# Redesigning a minibinder against a DUF371 domain-containing protein

The target is a DUF371 domain-containing protein from Natranaeroarchaeum.

Target sequence: MEERISAHGHKHVSADHASTFEVTTDDFLTPAGDCILAIEADRAPADFDPEFVDACQDAEATITATVEVGGMSQSVTGSGHPDLSFESDRSAVVRASDHVDDRTVTVNADHGAIGIDDEIVDALAAGTELTLTLEVE

Starting binder sequence: NREQRIQQLKQQYQQLLEQAARQLRKLRRLLRDENADPQEIQQIRQRVRQLFAQIRQVFAQLMALMNEEYENIKKLIQKQFQILKKKYLKIMAQ

The two are predicted to dock like this:
């Protein structure tokens, strides 16, 4: 089962945050938003199919987040959690920690924004389109 | 108490990692820029070395305070350091 979000980068994308990365529906990004990879997302967790959400609400589920940017691809693997609400209509957040809030789409991920490949970050800083695909198994 | 001190050190560790990541990305871009100022490059190399020394110190303090009940947090901290160290070694060798 999978869900997709389309967004694009911004000149202020830095990907400096150690524990998270984020894709947001906001139409702006300041330098302070160091976890945000892409803005103007077309969907948020609140838009996801209930069957996908139910599958993610399991600590034994594996959730793979794949970012595709400019012909480049990178995947990050995390886990589900019973408390994942998928209630945010604003942002999707991948977390390397086990913290859960309404934006969180996976926990215990292998890395946050600092683990995103530098060539992908450069493309995002140039405004390149991003597709985020979340796959649960 | 010990748990409060662990949380404070975790926050400091995260901030140092993020500062080091930012400086490494800037350094990588400058090393690829044929018009970059060599003095600016050397200043960032010095800053990165200083940040990694601080990261090692905070890492050692965290490992000394965290017992077996923190095993998952210890693994995350170790993984974060290895990701950044790999980038450090690659960029600083240039």
């Amino acid at each position: 089962m999978e869900e997709r979000i389309s967004a694009h980068g911004h000149k202020h994308v830095s990907a400096d945050h150690a524990s998270t990365f984020e894709v947001t529906t906001d139409d702006f990004l300041t330098p302070a938003g160091d976890c945000i990879l892409a803005i103007e997302a077309d969907r948020a967790p609140a838009d996801f199919d209930p069957e996908f959400v139910d599958a993610c609400q399991d600590a034994e589920a594996t959730i793979t987040a794949t970012v595709e940017v400019g012909g480049m691809s990178q995947s990050v693997t995390g886990s589900g959690h019973p408390d994942l609400s998928f209630e945010s209509d604003r942002s999707a957040v991948v977390r390397a920690s086990d913290h859960v809030d309404d934006r969180t789409v996976t926990v215990n991920a292998d890395h946050g924004a600092i683990g995103i490949d530098d060539e992908i970050v450069d493309a995002l800083a140039a405004g390149t389109e991003l597709t985020l695909t979340l796959e649960v198994e | 108490n010990r748990e409060q001190r662990i949380q404070q050190l975790k926050q400091q560790y995260q901030q140092l990692l993020e500062q080091a990541a930012r400086q490494l990305r800037k350094l990588r871009r400058l090393l690829r820029d044929e018009n970059a100022d060599p003095q600016e490059i050397q200043q960032i190399r010095q800053r990165v070395r200083q940040l990694f020394a601080q990261i090692r110190q905070v890492f050692a303090q965290l490992m000394a305070l965290m017992n077996e009940e923190y095993e998952n947090i210890k693994k995350l901290i170790q993984k974060q350091f290895q990701i950044l160290k790999k980038k450090y070694l690659k960029i600083m060798a240039q």

Every structure and binding outcome here is a prediction, not a measurement.

## Round 1: asparagine 72 to glutamine

This variant shows essentially unchanged predicted binding. On the binder's helix 3, Asn72 has no lasting partner, whereas glutamine, one methylene longer, forms a hydrogen bond with target Asn108. The bond may merely replace one with water. The starting design remains the incumbent, the best design so far.

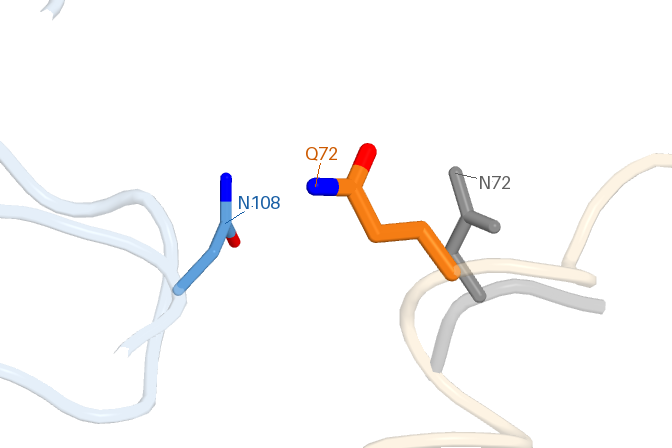
Asparagine 72 to glutamine beside target Asn108, with the old side chain gray, the new one orange and the target blue. Only one of the repeated predictions is pictured each time, with dashes for its possible hydrogen bonds; the text goes by what most predictions agree on, which may be fewer bonds.

## Round 2: arginine 28 to valine, glutamine 80 to proline, lysine 87 to glutamine

The model suggests that these replacements leave affinity far lower than before. In the incumbent, Arg28 on helix 1 forms salt bridges with target Asp118, Glu119 and Asp122, and Lys87 on helix 3 also pairs with target Asp118. The variant cannot be placed reliably, so its contacts are unknown. Losing two positive charges and putting a helix-breaking proline into helix 3 could both contribute.

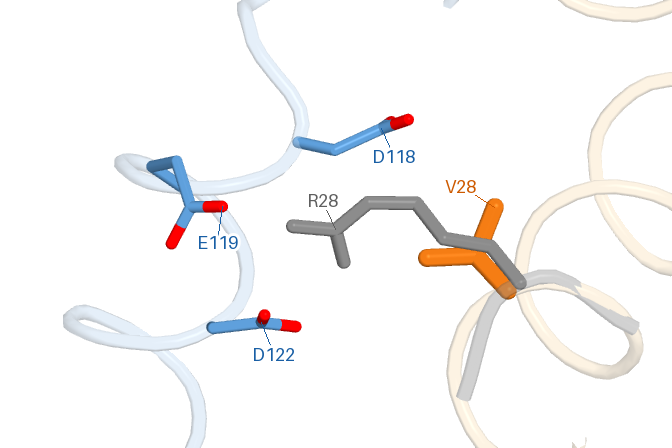
Arginine 28 to valine, overlaid on the incumbent's pose near target Asp118, Glu119 and Asp122.

## Round 3: tyrosine 70 to histidine

Against the incumbent, this variant roughly ties on predicted affinity and is not kept. Position 70 lies in a binder loop where neither ring steadily touches the target, which probably explains the indifference.

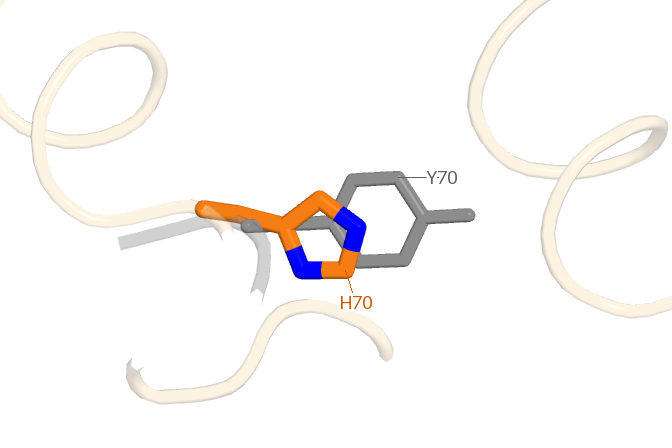
Tyrosine 70 to histidine, with no target residue nearby.

## Round 4: glutamine 14 to aspartate, leucine 76 to methionine

With these replacements, the binder is expected to bind about as tightly. Asp14 on helix 1 loses most of glutamine's contact with target Ala18. Met76 on helix 3 preserves leucine's packing against target Ala96 and also reaches the neighboring Ser97. A flexible hydrophobic side chain seems acceptable there, but the incumbent stays.

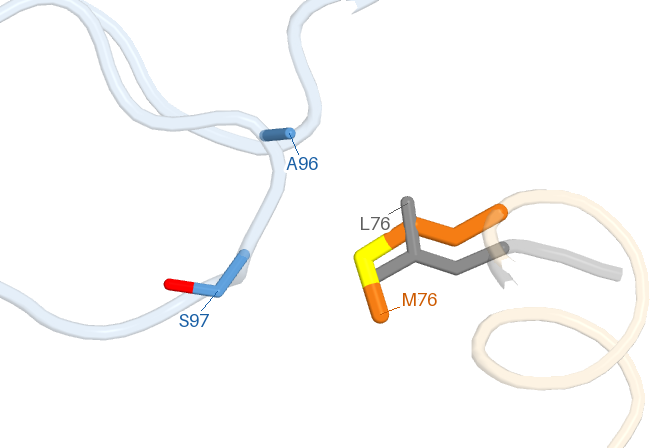
Leucine 76 to methionine beside target Ala96 and Ser97.

## Round 5: valine 48 to alanine, asparagine 72 to glutamine, glutamine 80 to leucine

Predicted binding improves, and all three replacements enter the new incumbent. Gln80 only grazes target Ala18 and Ser19, whereas Leu80 rests against that alanine, a natural nonpolar partner. Elsewhere, binder Arg22 gains a salt bridge to target Asp16 and binder Ile83 meets target Gly115, while binder Arg28 releases target Glu119.

Leucine is the likeliest contributor, since position 48 on helix 2 makes no stable contact and Gln72, here just brushing target Asn108, is neutral alone. Its effect is not isolated, however.

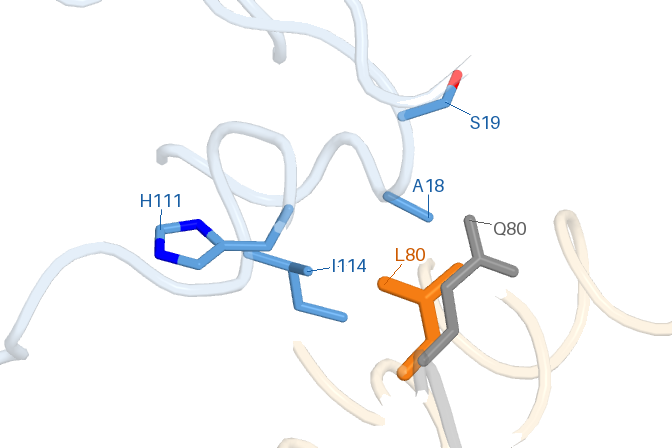
Glutamine 80 to leucine among target Ala18, Ser19, His111 and Ile114.

## Round 6: phenylalanine 52 to tyrosine

This variant is predicted to perform on par with the incumbent, which stays. The added hydroxyl sits on helix 2, where neither residue engages the target. Binder Arg28 regains its bridge to target Glu119 without evident benefit.

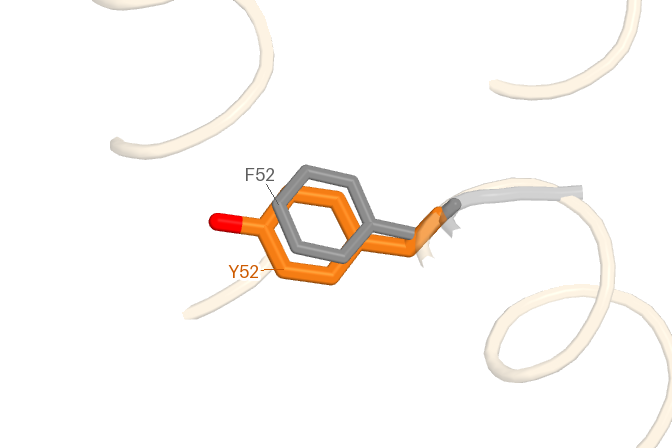
Phenylalanine 52 to tyrosine, with no target residue close enough to show.

## Round 7: arginine 25 to histidine, leucine 76 to asparagine

This variant shows reduced predicted binding and is dropped. Arg25 on helix 1 forms salt bridges with target Asp16 and Asp118 and hydrogen bonds with the target backbone at Ser14 and Ala15. Shorter and mostly neutral, histidine hydrogen-bonds to target Ser14 and Asp16 but makes neither bridge. Binder Arg22 and Arg29 also lose bridges, and Asn76 gives up leucine's packing on target Ala96. Either replacement could be responsible.

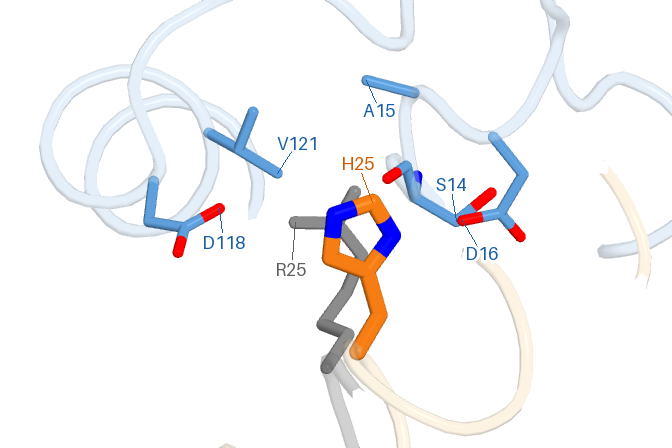
Arginine 25 to histidine near target Ser14, Ala15, Asp16 and Asp118.

## Round 8: leucine 84 to isoleucine, isoleucine 91 to valine

The model suggests that this pair leaves affinity higher than before, and both are carried forward. Each is a conservative change on helix 3. Position 84 only skims target Ile114 with either side chain, and position 91 has no steady partner before or after. The contacts do not explain the gain.

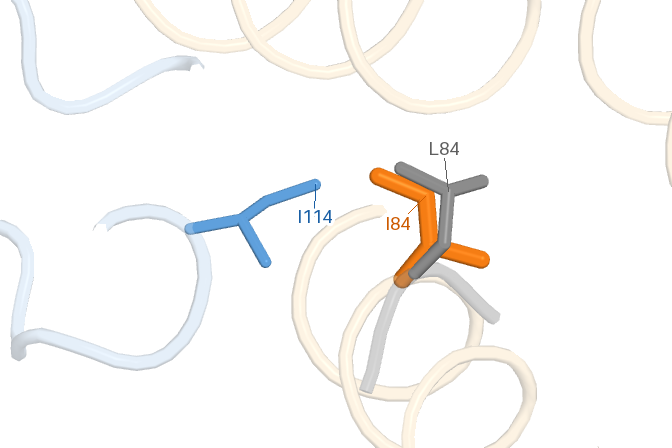
Leucine 84 to isoleucine beside target Ile114.

## Round 9: arginine 28 to tyrosine, arginine 29 to tyrosine

Against the incumbent, this variant loses heavily on predicted affinity. On helix 1, Tyr28 lies against target Asp118 and Tyr29 against target Asp122, but neutral rings cannot reproduce the arginines' salt bridges. Binder Arg32 also loses its bridges to target Glu119 and Asp122. This acidic helix appears to need opposite charge as well as contact.

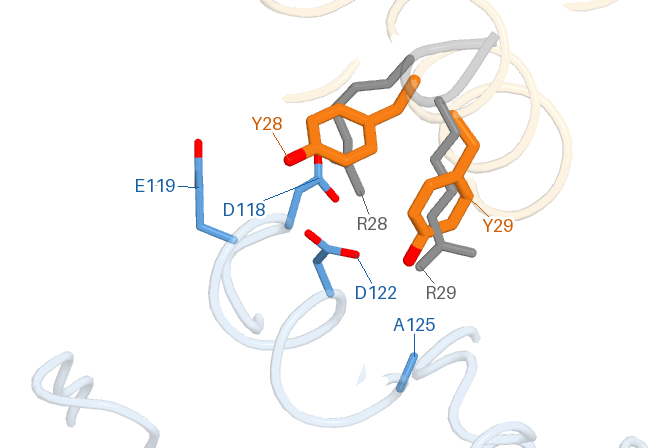
Arginines 28 and 29 to tyrosine near target Asp118, Glu119, Asp122 and Ala125.

## Round 10: glutamate 18 to glutamine, arginine 25 to serine, arginine 28 to lysine

With these helix 1 replacements, the binder is expected to bind far less tightly. No trustworthy pose emerges, so only the old contacts offer clues. Binder Glu18 hydrogen-bonds to the backbone of target Ala18, while the two arginines pair with target aspartates. Glutamine can still hydrogen-bond and lysine keeps its charge, making the short, neutral Ser25 a plausible but unproven cause.

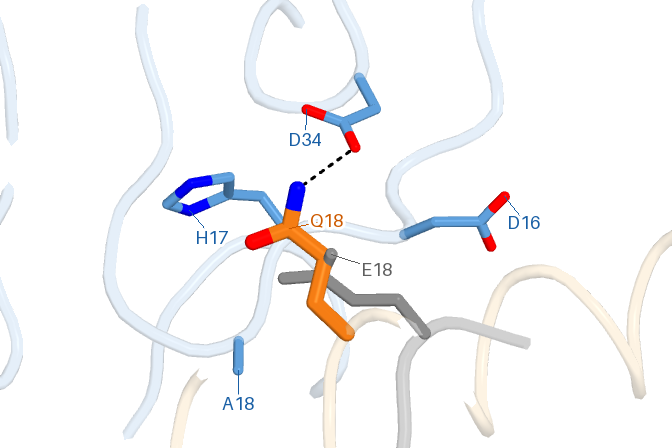
Glutamate 18 to glutamine near target Asp16, His17, Ala18 and Asp34.

## Round 11: glutamine 14 to methionine, leucine 30 to glutamine, leucine 80 to glutamine

Predicted binding deteriorates versus the incumbent. On helix 1, position 14 stays marginal and position 30 stays out of contact. Restoring binder Gln80 reduces the packing against target Ala18 to a light touch. This supports the reading of round 5, although the other replacements may share the blame.

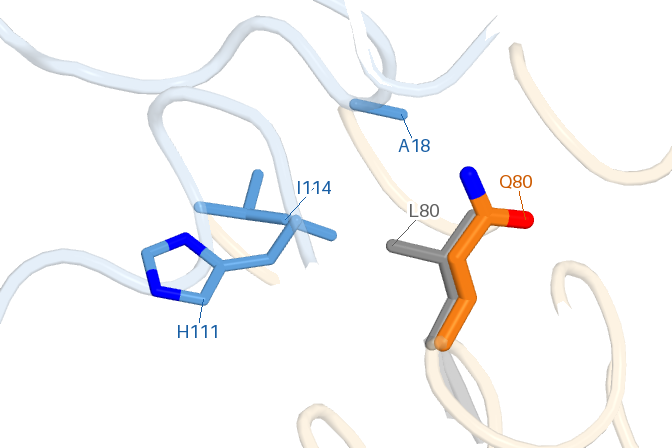
Leucine 80 to glutamine among target Ala18, His111 and Ile114.

## Round 12: leucine 76 to valine, isoleucine 84 to phenylalanine, lysine 90 to methionine

This variant is predicted to perform far worse than the incumbent. Along helix 3, Val76 still meets target Ala96, and Phe84 contacts target Ile114 more fully than isoleucine does. But Met90 forfeits lysine's salt bridge to target Glu119, binder Arg29 loses target Asp122, and binder Ile83 leaves target Gly115. Lost charge pairing, or a ring too bulky for the site, may outweigh the added packing.

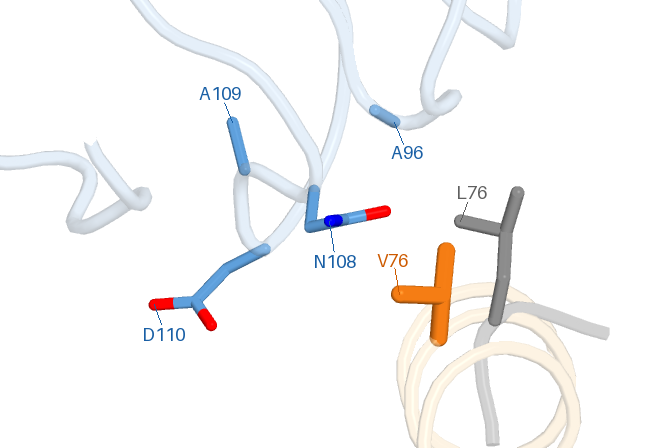
Leucine 76 to valine near target Ala96, Asn108, Ala109 and Asp110.

## Round 13: arginine 22 to valine, isoleucine 83 to arginine, lysine 87 to alanine

This variant shows greatly reduced predicted binding, and its position on the target is uncertain. The incumbent's Arg22 and Lys87 pair with target Asp16 and Asp118 respectively, which valine and alanine cannot do. Its Ile83 nestles against target His111 and Gly115, where a long, charged arginine may fit poorly. These possible costs cannot be separated.

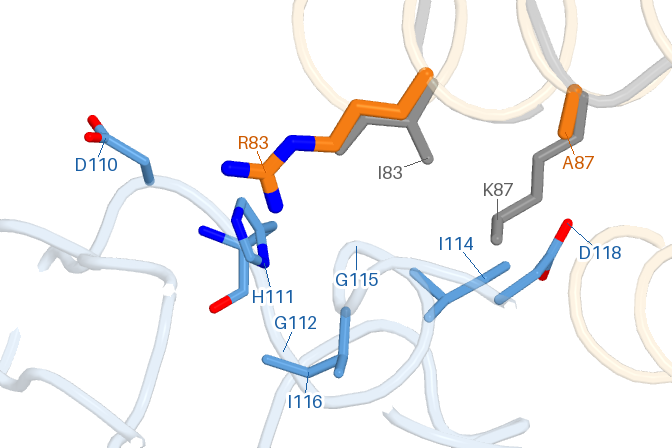
Isoleucine 83 to arginine and lysine 87 to alanine, overlaid on the incumbent's pose near target His111, Ile114, Gly115 and Asp118.

## Round 14: glutamine 14 to arginine, arginine 25 to valine, arginine 32 to lysine

The model suggests that these replacements leave affinity far lower. Val25 still touches target Ser14 but loses arginine's hydrogen bond to that residue's backbone and its bridge to target Asp16. Lys32 retains target Asp122 but not Glu119. Arg14 merely grazes target Ala18, suggesting that positive charge is useful only when it reaches a partner.

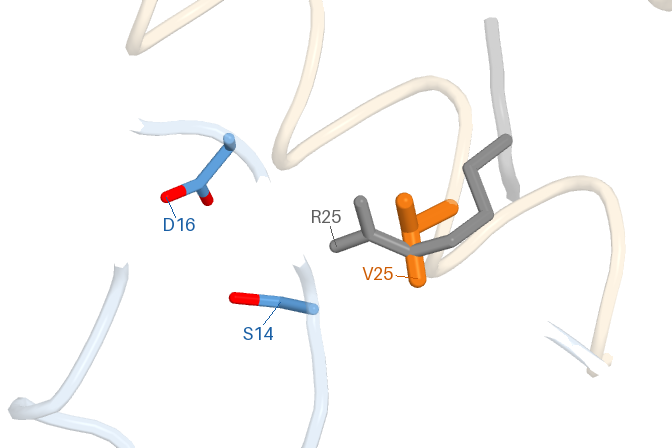
Arginine 25 to valine beside target Ser14 and Asp16.

## Round 15: leucine 17 to phenylalanine

Against the incumbent, this variant loses by a wide margin on predicted affinity. Leu17 on helix 1 lightly touches target Ala18 and Ile114. Phenylalanine packs against both, yet binder Lys87 loses its hydrogen bond to the backbone of target Ile114. The loss belongs to this one replacement, perhaps because the rigid ring crowds the interface.

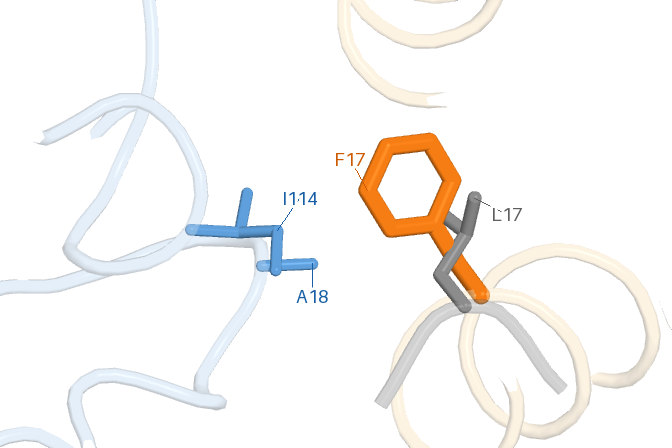
Leucine 17 to phenylalanine beside target Ala18 and Ile114.

## Round 16: glutamine 14 to histidine, leucine 76 to asparagine, leucine 80 to asparagine

With these replacements, the binder is expected to bind much less tightly. His14 gains packing on target Ala18, while Asn80 largely loses it. Asn76 trades packing against target Ala96 for a hydrogen bond to its backbone. That bond probably cannot repay the loss of two hydrophobic side chains, and asparagine is also a poorer helix former than leucine.

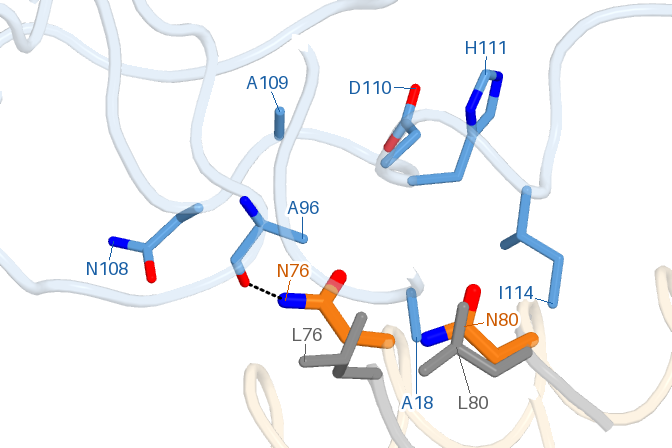
Leucines 76 and 80 to asparagine near target Ala18, Ala96, His111 and Ile114.

## Round 17: lysine 79 to asparagine

Predicted binding improves, and this variant becomes the incumbent. Lys79 on helix 3 lies against target Asp110 and forms a salt bridge with it, whereas Asn79 hydrogen-bonds to its backbone. Binder Gln72 now packs against target Asn108 and binder Ile83 against target Ile114, although binder Arg32 releases target Glu119. The shorter side chain may let the helix settle more snugly, outweighing the lost salt bridges.

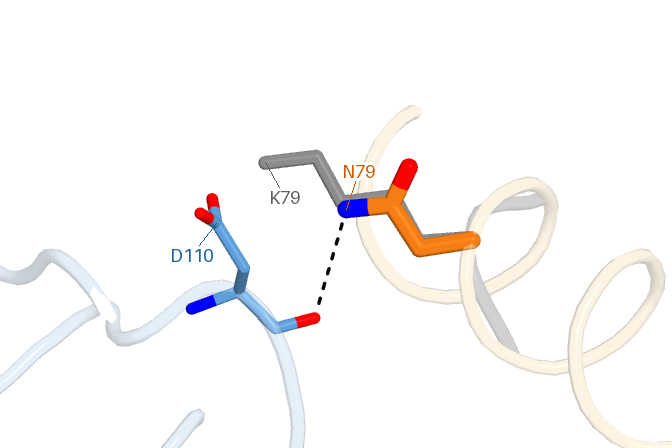
Lysine 79 to asparagine beside target Asp110.

## Round 18: isoleucine 73 to glutamate

This variant is predicted to perform on par with the incumbent and is not adopted. Neither side chain at this helix 3 position holds a target contact. Binder Gln72 and Lys87 lose their packing on target Asn108 and Ile114 respectively, apparently at little cost.

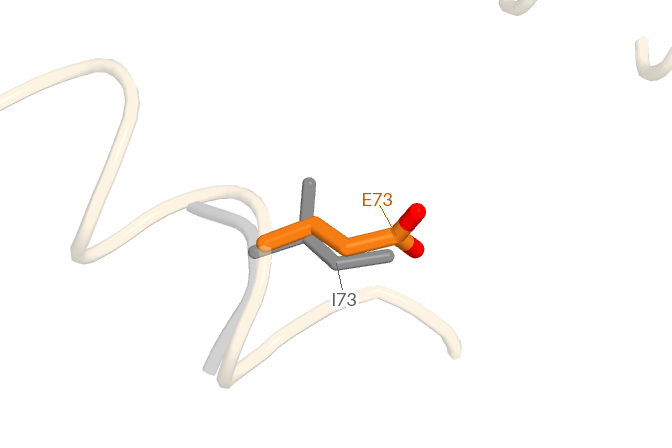
Isoleucine 73 to glutamate, with no target residue in range.

## Round 19: glutamate 18 to threonine, leucine 76 to methionine, lysine 87 to leucine

This variant shows reduced predicted binding and is set aside. Thr18 keeps the hydrogen bond to the backbone of target Ala18 while removing a negative charge near target Asp34. Met76, tolerated in round 4, still meets target Ala96. Suspicion therefore falls on Leu87, which loses lysine's bridge to target Asp118 and its packing on target Ile114, though no variant tests it alone. Binder Arg29 also loses a salt bridge as Arg22 gains one.

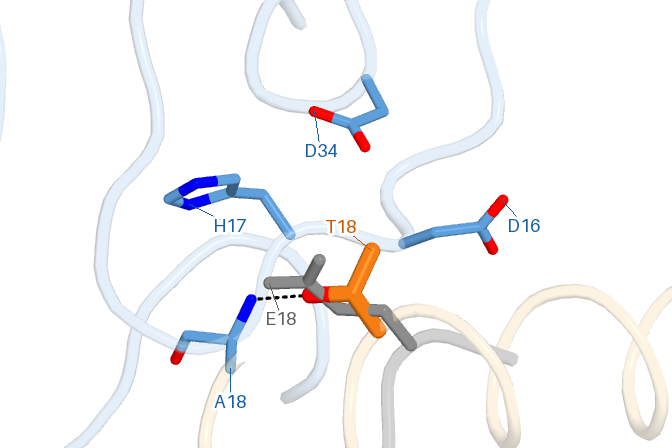
Glutamate 18 to threonine near target Asp16, His17, Ala18 and Asp34.

## The resulting design

The best design is the incumbent from round 17, with a confidently modelled interface and far better predicted binding than the start. It carries valine 48 to alanine, asparagine 72 to glutamine, lysine 79 to asparagine, glutamine 80 to leucine, leucine 84 to isoleucine and isoleucine 91 to valine.

Final binder sequence: NREQRIQQLKQQYQQLLEQAARQLRKLRRLLRDENADPQEIQQIRQRARQLFAQIRQVFAQLMALMNEEYEQIKKLIQNLFQIIKKKYLKVMAQ

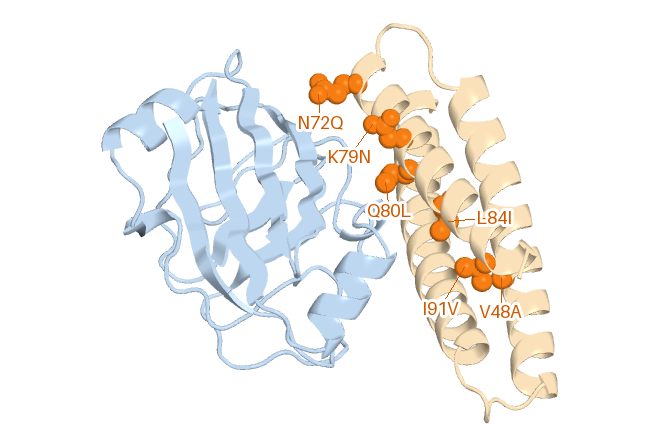
The final complex, with the target pale blue, the binder pale orange and side chains that differ from the start as orange spheres.

## What this target wants from a binder

The predictions favor long, positive side chains facing the target's aspartates. Binder Arg25 pairs with target Asp16, while binder Arg28, Arg29, Arg32 and Lys87 together cover target Asp118 and Asp122. Every variant that removes charge at position 25, 28, 29 or 87 fares worse, though always with several replacements at once.

Along helix 3, they favor medium-sized aliphatic residues: Leu76 against target Ala96, Leu80 against target Ala18, and Ile83 against target His111, Ile114 and Gly115. Binder Ile84 and Val91 help as a pair for unclear reasons. At binder position 79, an asparagine that bonds to the target backbone is preferred to a salt-bridging lysine.

The predictions argue against phenylalanine at binder position 17 and, less directly, against asparagine at 76, polar residues or proline at 80, arginine at 83 and phenylalanine at 84. The replacements tried at the noncontacting positions 52, 70 and 73 offer little. The favored binder keeps its positive charges opposite target Asp16, Asp118 and Asp122, and covers the neighboring surface without adding aromatic bulk.